# Substitutions in a minibinder against ribosomal RNA large subunit methyltransferase H

The target is bacterial ribosomal RNA large subunit methyltransferase H.

Target sequence: MKITFVAVGSVKKSSIAEASADYLKRIKRYAPVDIVEVKDEGASLKMPREDVLRKEGQRILSALGQGGYTVVLADTGSSMTSAAFSKFIEGLMNQGRKNVSFVVGGAYGLHKDVYGTADLVLSLSAMTLPHDLARLFLYEQVYRAFTIMRGEPYSH

Starting binder sequence: DDDDVEELLEYFLARLKGGPYRALFRRKFEKLLKRFRNSNSDFSDPEQIMILLHAFAEILDEEAQQ

Structure prediction before any mutation:
């Protein structure tokens, strides 16, 4: 099963970029990984929030493949322990799913049309994380899920 | 800020000695996130943020088991 990460914008802080590359390298040992970064609009002070969400949402929807399983990250989503998340991913693999996509929004979150594509709306934490850090934590959680699934030690 | 990272790790390690380490970690982590969001500051070492996220994930799982 291929794992696709669809995220708004690029990572600007070098520590986050390096940590991201490390987690992604670890995940790639277990599964094929695609990363799709769509253009953000959140830096514009002249654009209304709804127009930002709409434009970013259209880019996300264009980046999503057909027939895949779509997980949307949101604070309002269902929470899972690491063990439950590992079983969730394993369940998708056992169903013969070819792709799972994880969607991470920009500074203003996600447009309602993106939520409309979601097979699952997932919350990684009750604590609101900055979007760059939420993206990094998603990578950590996916890596952790594979270590649990395969009975392997978590490597630092 | 390396001092903030070291304090967070100290709170996490305090679970080995008992005490309110979850609440202390969460409060300090929230302050760190606010600073990180509002400034150009960065971690000096990507390993520090990875260790913090590992600790954060462990704390979240421990809380869910109560």
């Amino acid at each position: 099963m291929k794992i696709t990460f669809v995220a708004v914008g690029s990572v600007k802080k070098s520590s986050i970029a390096e940590a991201s590359a490390d987690y992604l390298k670890r995940i790639k040992r277990y599964a094929p990984v695609d990363i799709v970064e769509v253009k953000d609009e959140g830096a514009s002070l002249k654009m209304p929030r709804e127009d930002v969400l709409r434009k970013e949402g259209q880019r996300i929807l264009s980046a999503l493949g057909q027939g895949g399983y779509t997980v949307v990250l949101a604070d309002t989503g269902s929470s899972m322990t690491s063990a439950a998340f590992s079983k969730f991913i394993e369940g998708l693999m056992n169903q013969g799913r070819k792709n799972v996509s994880f969607v991470v929004g920009g500074a203003y979150g996600l447009h309602k049309d993106v939520y409309g594509t979601a097979d699952l709306v997932l919350s990684l934490s009750a604590m609101t994380l900055p979007h760059d850090l939420a993206r990094l934590f998603l990578y950590e959680q996916v890596y952790r899920a594979f270590t649990i699934m395969r009975g392997e030690p978590y490597s630092h | 800020d390396d001092d903030d990272v070291e304090e967070l790790l100290e709170y996490f390690l305090a679970r080995l000695k008992g005490g309110p380490y979850r609440a202390l970690f969460r409060r300090k982590f929230e302050k760190l996130l606010k600073r990180f969001r509002n400034s150009n500051s960065d971690f000096s070492d990507p390993e520090q943020i990875m260790i913090l996220l590992h600790a954060f994930a462990e704390i979240l799982d421990e809380e869910a088991q109560q």

Nothing here is measured in a lab: every structure and every outcome is a computed prediction.

## Trial 1: Arg37Tyr/Ser41Lys

With Arg37Tyr/Ser41Lys introduced, predicted affinity falls far below that of the starting design, which remains the reference (the best design so far). Arg37, in binder helix 2, originally rests on target Pro130, while the backbone of loop residue Ser41 hydrogen-bonds to target Lys13. The variant cannot be placed reliably, so its contacts offer no explanation.

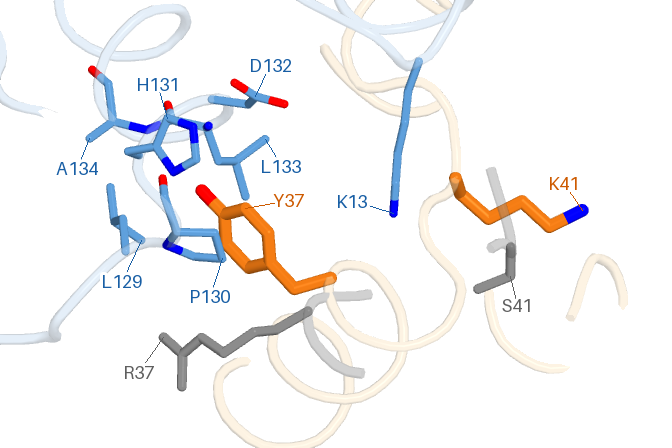
Arg37Tyr/Ser41Lys overlaid on the reference pose near target Lys13 and Pro130, with old side chains gray, new ones orange and target residues blue. Throughout, dashed lines are the polar contacts of just the one model drawn; only those that persist from model to model count as bonds in the text.

## Trial 2: Phe36Arg/Pro46Ala

When you put Phe36Arg/Pro46Ala into the binder, predicted affinity rises, and this becomes the reference. Arg36 gives up the phenylalanine's contacts with target Lys13 and Ile16. Ala46, in helix 3, keeps target Glu18 and Ala19 but leaves Ser15.

The whole binder shifts: helix 2 loses contacts with target Met127 and Pro130, while Asp4, Leu8 and Tyr11 of helix 1 meet target Lys13, Leu133 and Pro130, respectively. This exchange may explain the gain, though neither substitution is isolated.

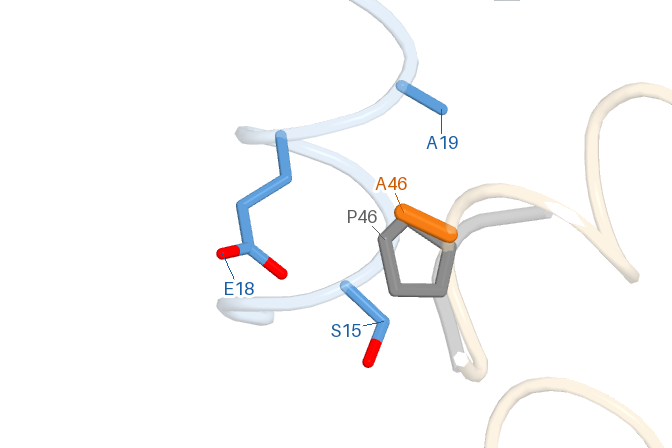
Pro46Ala beside target Ser15, Glu18 and Ala19.

## Trial 3: Ala46Asn/Leu53Trp

Ala46Asn/Leu53Trp in the binder greatly weakens predicted binding and is dropped. In the reference, Ala46 lies against target Glu18 and Ala19, and Leu53 against target Tyr23, Leu136 and Glu140. Both replacements are larger, so crowding is plausible, but no dependable pose shows it.

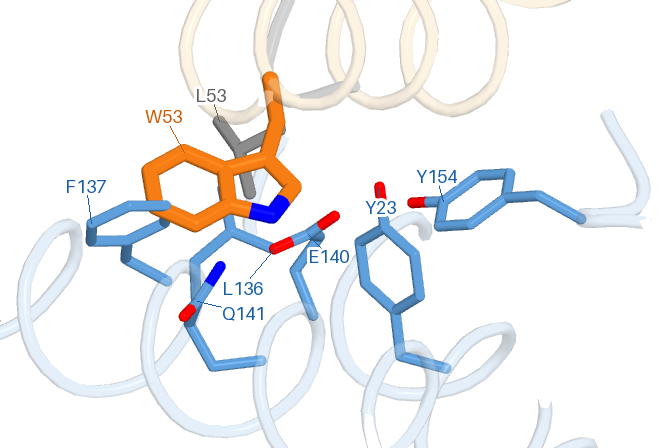
Leu53Trp overlaid on the reference pose among target Tyr23, Leu136, Phe137 and Glu140.

## Trial 4: Glu7Arg/His54Phe/Glu58Ile

In this model, Glu7Arg/His54Phe/Glu58Ile appears to leave the binder much worse at binding, so the reference stands. Binder His54 has a backbone hydrogen bond with target Arg144 and lies against Tyr154 and His156, while binder Glu7 and Glu58 graze target Lys13 and Arg144. Removing acids near positive residues could hurt, as could losing histidine's polar ring, but the variant's placement is too uncertain to tell.

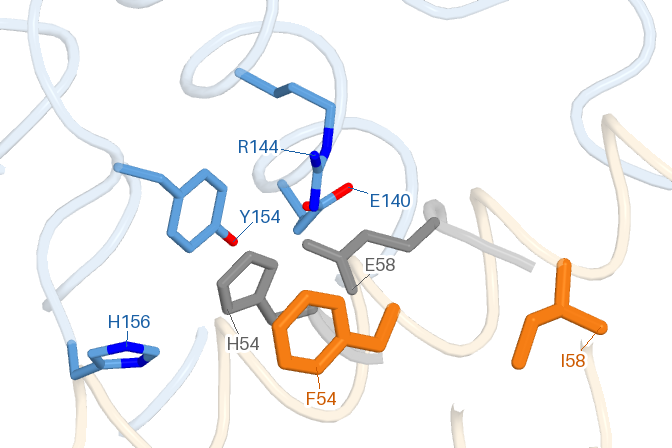
His54Phe/Glu58Ile overlaid on the reference pose near target Arg144, Tyr154 and His156.

## Trial 5: Met50Glu

Should Met50Glu be adopted, the target is expected to be held about as tightly, so the reference keeps methionine. Either side chain reaches from helix 3 to target Ala19, Asp22 and Tyr23. Glutamate adds a salt bridge to target Arg26 but brings its charge close to Asp22, and the attraction and repulsion may cancel.

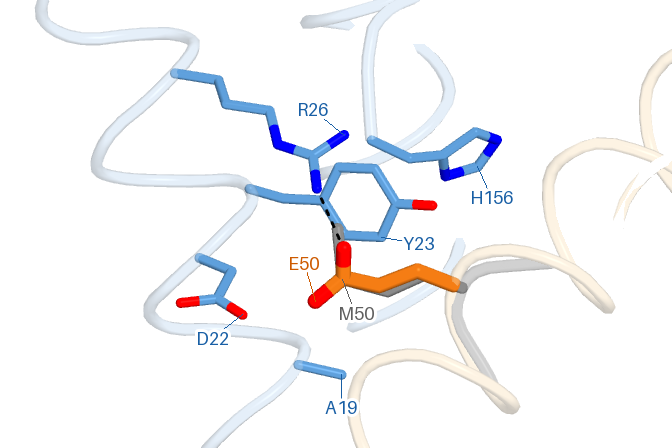
Met50Glu beside target Ala19, Asp22, Tyr23 and Arg26.

## Trial 6: Leu53Trp

With Leu53Trp alone, predicted affinity falls steeply, and leucine stays. No trustworthy pose emerges; the indole probably exceeds the space leucine fills among target Tyr23, Leu136 and Glu140. This substitution could account for trial 3 by itself, although that does not clear Ala46Asn.

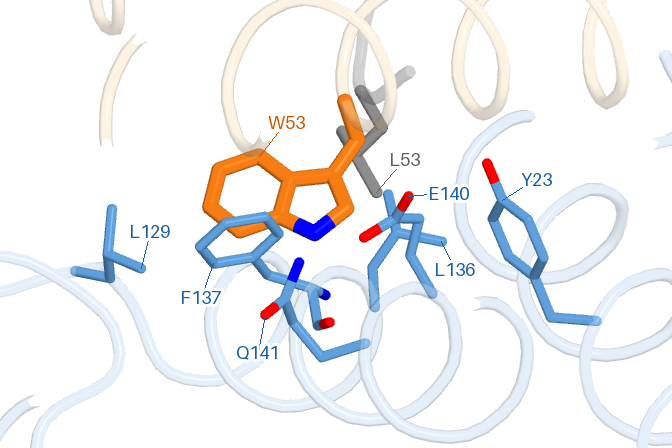
Leu53Trp overlaid on the reference pose near target Tyr23, Leu129, Leu136 and Glu140.

## Trial 7: Glu7Ser/Met50Leu/Ala57Gly

When you put in Glu7Ser/Met50Leu/Ala57Gly, computed affinity drops sharply, and the set is discarded. Ser7 loses a light touch on target Lys13, Leu50 no longer reaches target Arg26, and Gly57 trades packing on target Phe137 for glancing contact with Gln141 and Arg144. The pose also moves. Thinner packing or glycine's helix-loosening tendency might contribute, but the effects cannot be separated.

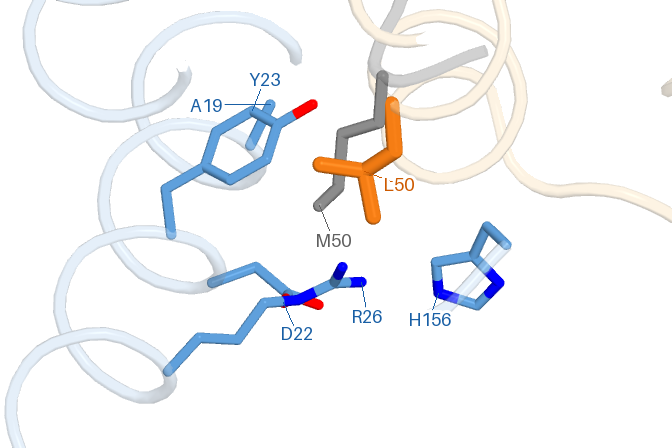
Met50Leu beside target Ala19, Asp22, Tyr23 and Arg26.

## Trial 8: Glu58Asp

Glu58Asp, in binder helix 3, strengthens predicted binding and enters the reference. Glutamate only brushes target Arg144, whereas aspartate forms a salt bridge with it. The charge is unchanged, so the shorter side chain probably positions it better. Elsewhere, binder Asp1 and Ala46 pick up target Ser15, and binder Asp4 stops packing against target Lys13.

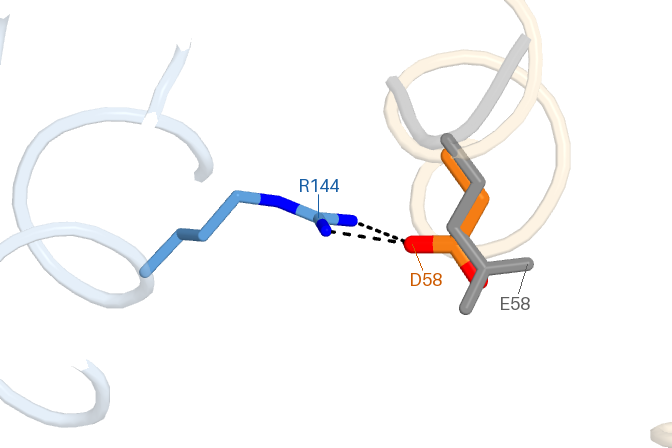
Glu58Asp beside target Arg144.

## Trial 9: Asp1Asn/Tyr11Trp

In this model, Asp1Asn/Tyr11Trp appears to make a poorer binder and is not kept. Asn1 loses the hydrogen bond to target Ser15. Trp11 still covers target Leu129, Pro130 and Leu133, but lacks tyrosine's hydrogen bond to the Thr128 backbone. Either loss could matter.

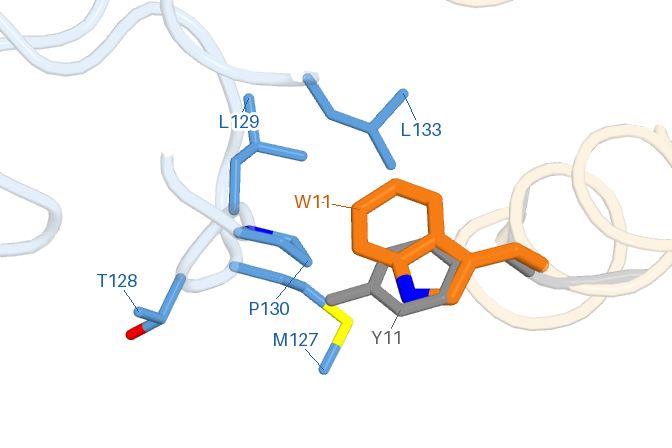
Tyr11Trp beside target Thr128, Leu129, Pro130 and Leu133.

## Trial 10: Asp1Gly

Should Asp1Gly be adopted, the predicted hold on the target stays about the same, so the reference is unchanged. The hydrogen bond from the binder's tip to target Ser15 disappears at no evident cost, which points to Tyr11Trp as the likelier problem in trial 9.

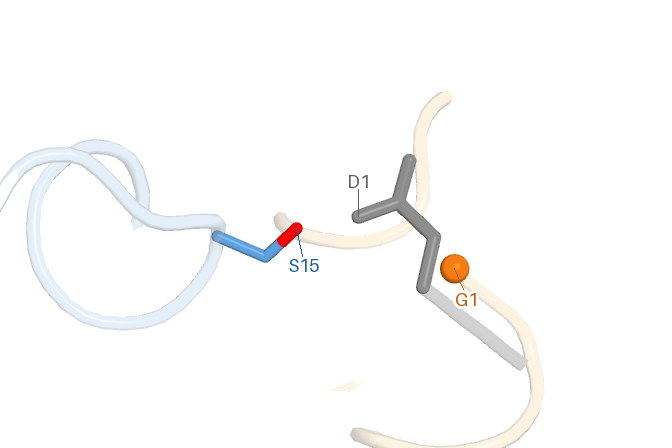
Asp1Gly near target Ser15.

## Trial 11: Leu8Val/Asp58Thr

With Leu8Val/Asp58Thr introduced, predicted affinity falls, and neither is retained. Val8 still meets target Leu133, but neutral Thr58 only skims target Arg144, and binder Met50 leaves target Arg26. New contacts from binder Asp4 and Phe12 apparently do not compensate. The missing salt bridge is a reasonable suspect, though it is not isolated here.

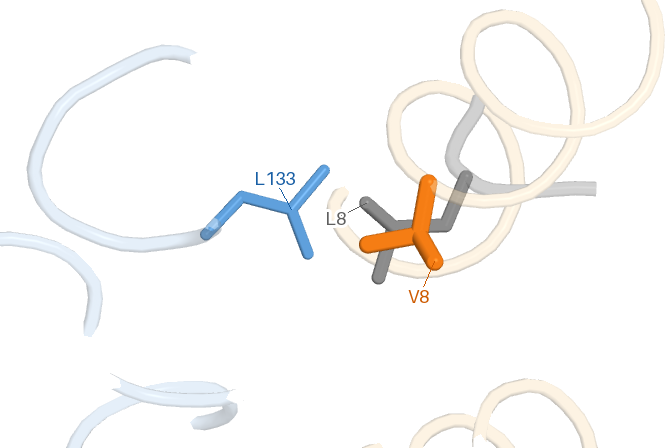
Leu8Val beside target Leu133.

## Trial 12: Glu7Arg/Phe56Val/Ala64Tyr

When you put in Glu7Arg/Phe56Val/Ala64Tyr, modelled affinity declines, and the reference stands. Binder position 7 switches its salt bridge from target Lys13 to Asp132, and Tyr64 settles on target Ser79 and Thr81, where alanine hardly reaches. Val56, however, loses the phenylalanine's contact with target Phe137, which may outweigh the added packing.

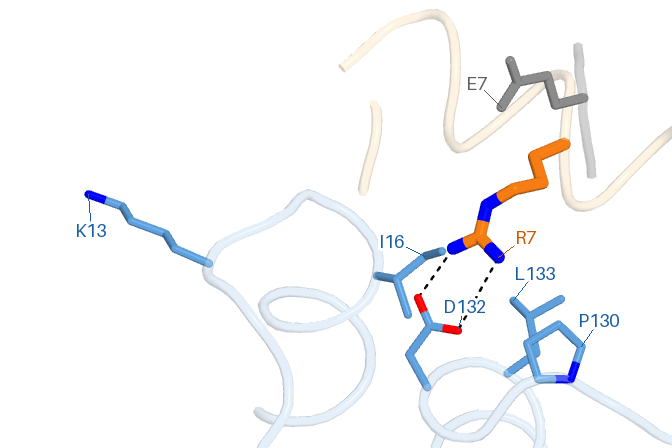
Glu7Arg near target Lys13, Asp132 and Leu133.

## Trial 13: Asp4Asn

Asp4Asn, in binder helix 1, leaves predicted binding essentially as is and is not carried forward. A salt bridge to target Lys13 goes, while binder Ile49 gains target Ile16. Water competes for charged groups, so this bridge may be worth little.

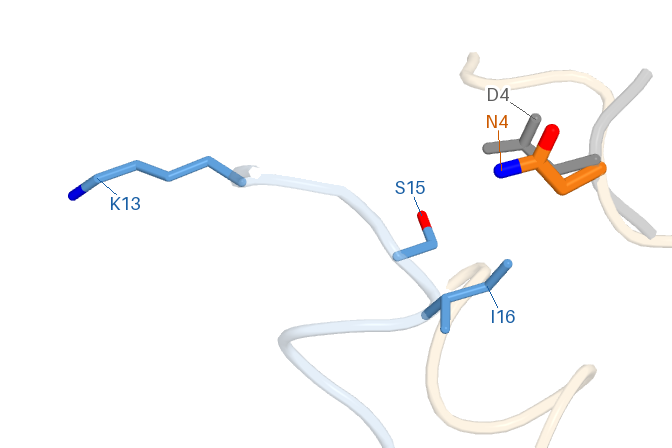
Asp4Asn near target Lys13, Ser15 and Ile16.

## Trial 14: Glu7Asn/Met50Ile

In this model, Glu7Asn/Met50Ile appears to leave binding no better or worse, and the reference remains. Binder positions 4 and 7 lose their salt bridges to target Lys13, and Ile50 keeps target Ala19, Asp22 and Tyr23 but not Arg26. New packing, including binder Leu8 and Ile49 on target Ile16, may offset the losses.

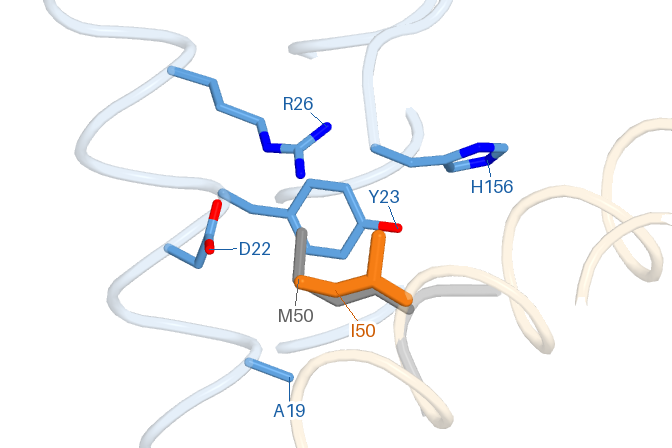
Met50Ile beside target Ala19, Asp22, Tyr23 and Arg26.

## Trial 15: Arg15Ile/Ala46Asn/His54Trp

Should Arg15Ile/Ala46Asn/His54Trp be adopted, the target is predicted to be held far more weakly, so it is set aside. In the reference, Arg15 leans on target Met127, Ala46 fits against target Ser15, Glu18 and Ala19, and His54 hydrogen-bonds to target His156. The variant has no reliable pose. As in trials 3 and 4, bulk at binder position 46 or 54 is suspect but unproven.

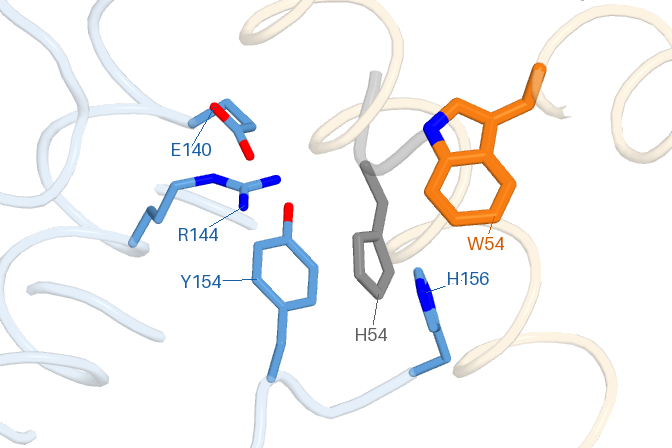
His54Trp overlaid on the reference pose near target Arg144, Tyr154 and His156.

## Trial 16: Phe56Met/Asp61Ser

With Phe56Met/Asp61Ser introduced, predicted affinity plunges, and both are dropped. Met56 contacts target Met127 instead of Phe137, and Ser61 loses aspartate's hydrogen bonds to the side chain and backbone of target Ser82. Helix 3 thus gives up aromatic packing and a polar anchor together, and either could be responsible.

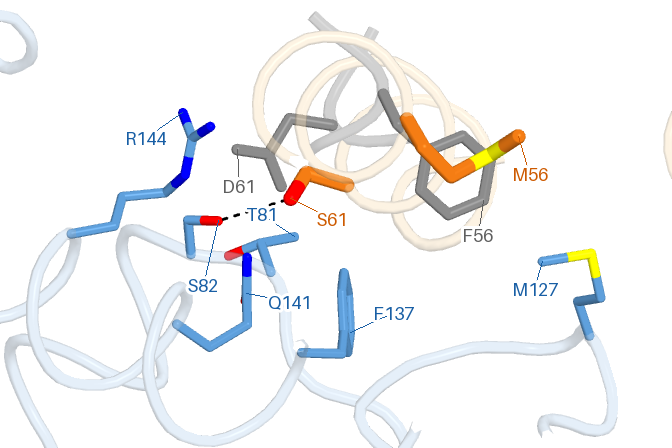
Phe56Met/Asp61Ser near target Ser82, Met127 and Phe137.

## Trial 17: Ala57Thr

When you put Ala57Thr into the binder, predicted affinity holds, and alanine stays. Where alanine makes only faint contact, threonine presses on target Phe137 and hydrogen-bonds to Glu140 and Arg144. Binder Asp1 and Asp4 meanwhile lose their polar contacts. Those losses, or the cost of stripping water from a hydroxyl, may absorb the benefit.

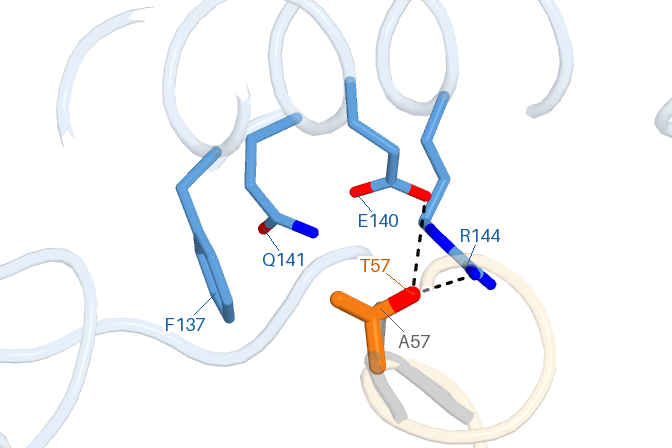
Ala57Thr among target Phe137, Glu140, Gln141 and Arg144.

## Trial 18: Arg15Gln/Ala57Gly/Ala64Lys

Arg15Gln/Ala57Gly/Ala64Lys in the binder strengthens predicted binding and becomes the reference. Gln15, in helix 1, keeps target Met127, adds Leu129 and hydrogen-bonds to Ser125. Lys64 reaches much farther than alanine, lying along target Met80 and Thr81 and hydrogen-bonding to the Met80 and Leu124 backbones. Gly57 stays in marginal contact, while binder Leu8, Phe12 and Ile49 gain hydrophobic packing. The new hydrogen bonds plausibly help, but no substitution can be credited alone.

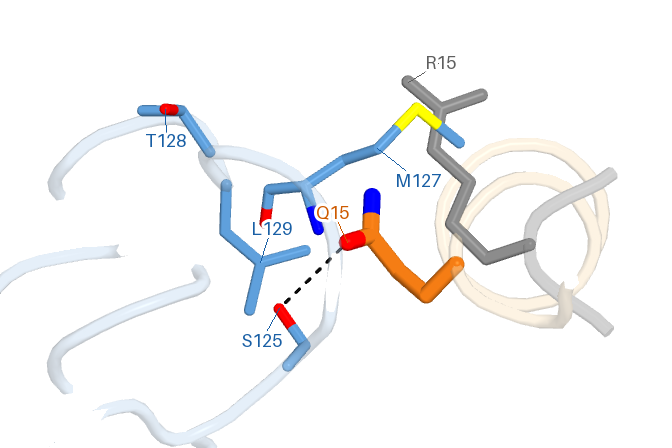
Arg15Gln beside target Ser125, Met127 and Leu129.

## The final design and what the predictions favor

The design from trial 18 is the best overall. It carries Arg15Gln/Phe36Arg/Pro46Ala/Ala57Gly/Glu58Asp/Ala64Lys and is predicted to bind far better than the start, through a confidently modelled interface.

Final binder sequence: DDDDVEELLEYFLAQLKGGPYRALFRRKFEKLLKRRRNSNSDFSDAEQIMILLHAFGDILDEEKQQ

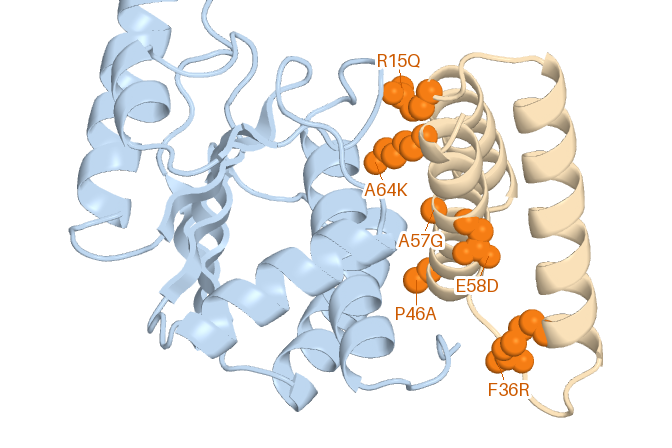
The final complex, with the target pale blue, the binder pale orange and side chains that differ from the start as orange spheres.

The predictions favor a hydrophobic center built from binder helices 1 and 3. Leu8, Tyr11 and Phe12 cover the patch around target Leu133. Ala46, Ile49 and Met50 follow the target helix around Ala19, and Leu53, Phe56 and Leu60 gather at target Phe137.

Around that center, they favor polar side chains of suitable reach: aspartate at binder position 58 for target Arg144, aspartate at 61 for target Ser82, histidine at 54 for target His156, glutamine at 15 for target Ser125, and lysine at 64 for the target backbone. Of these, only Asp58 is tested alone. The polar contacts of binder positions 1, 4 and 7 seem dispensable, and positions 50 and 57 accept some variety.

The clearest thing to avoid is tryptophan at binder position 53. Combined substitutions also argue, less directly, against larger residues at 11, 46 and 54, against replacing the aromatic ring at 56, and against removing the acids at 58 and 61.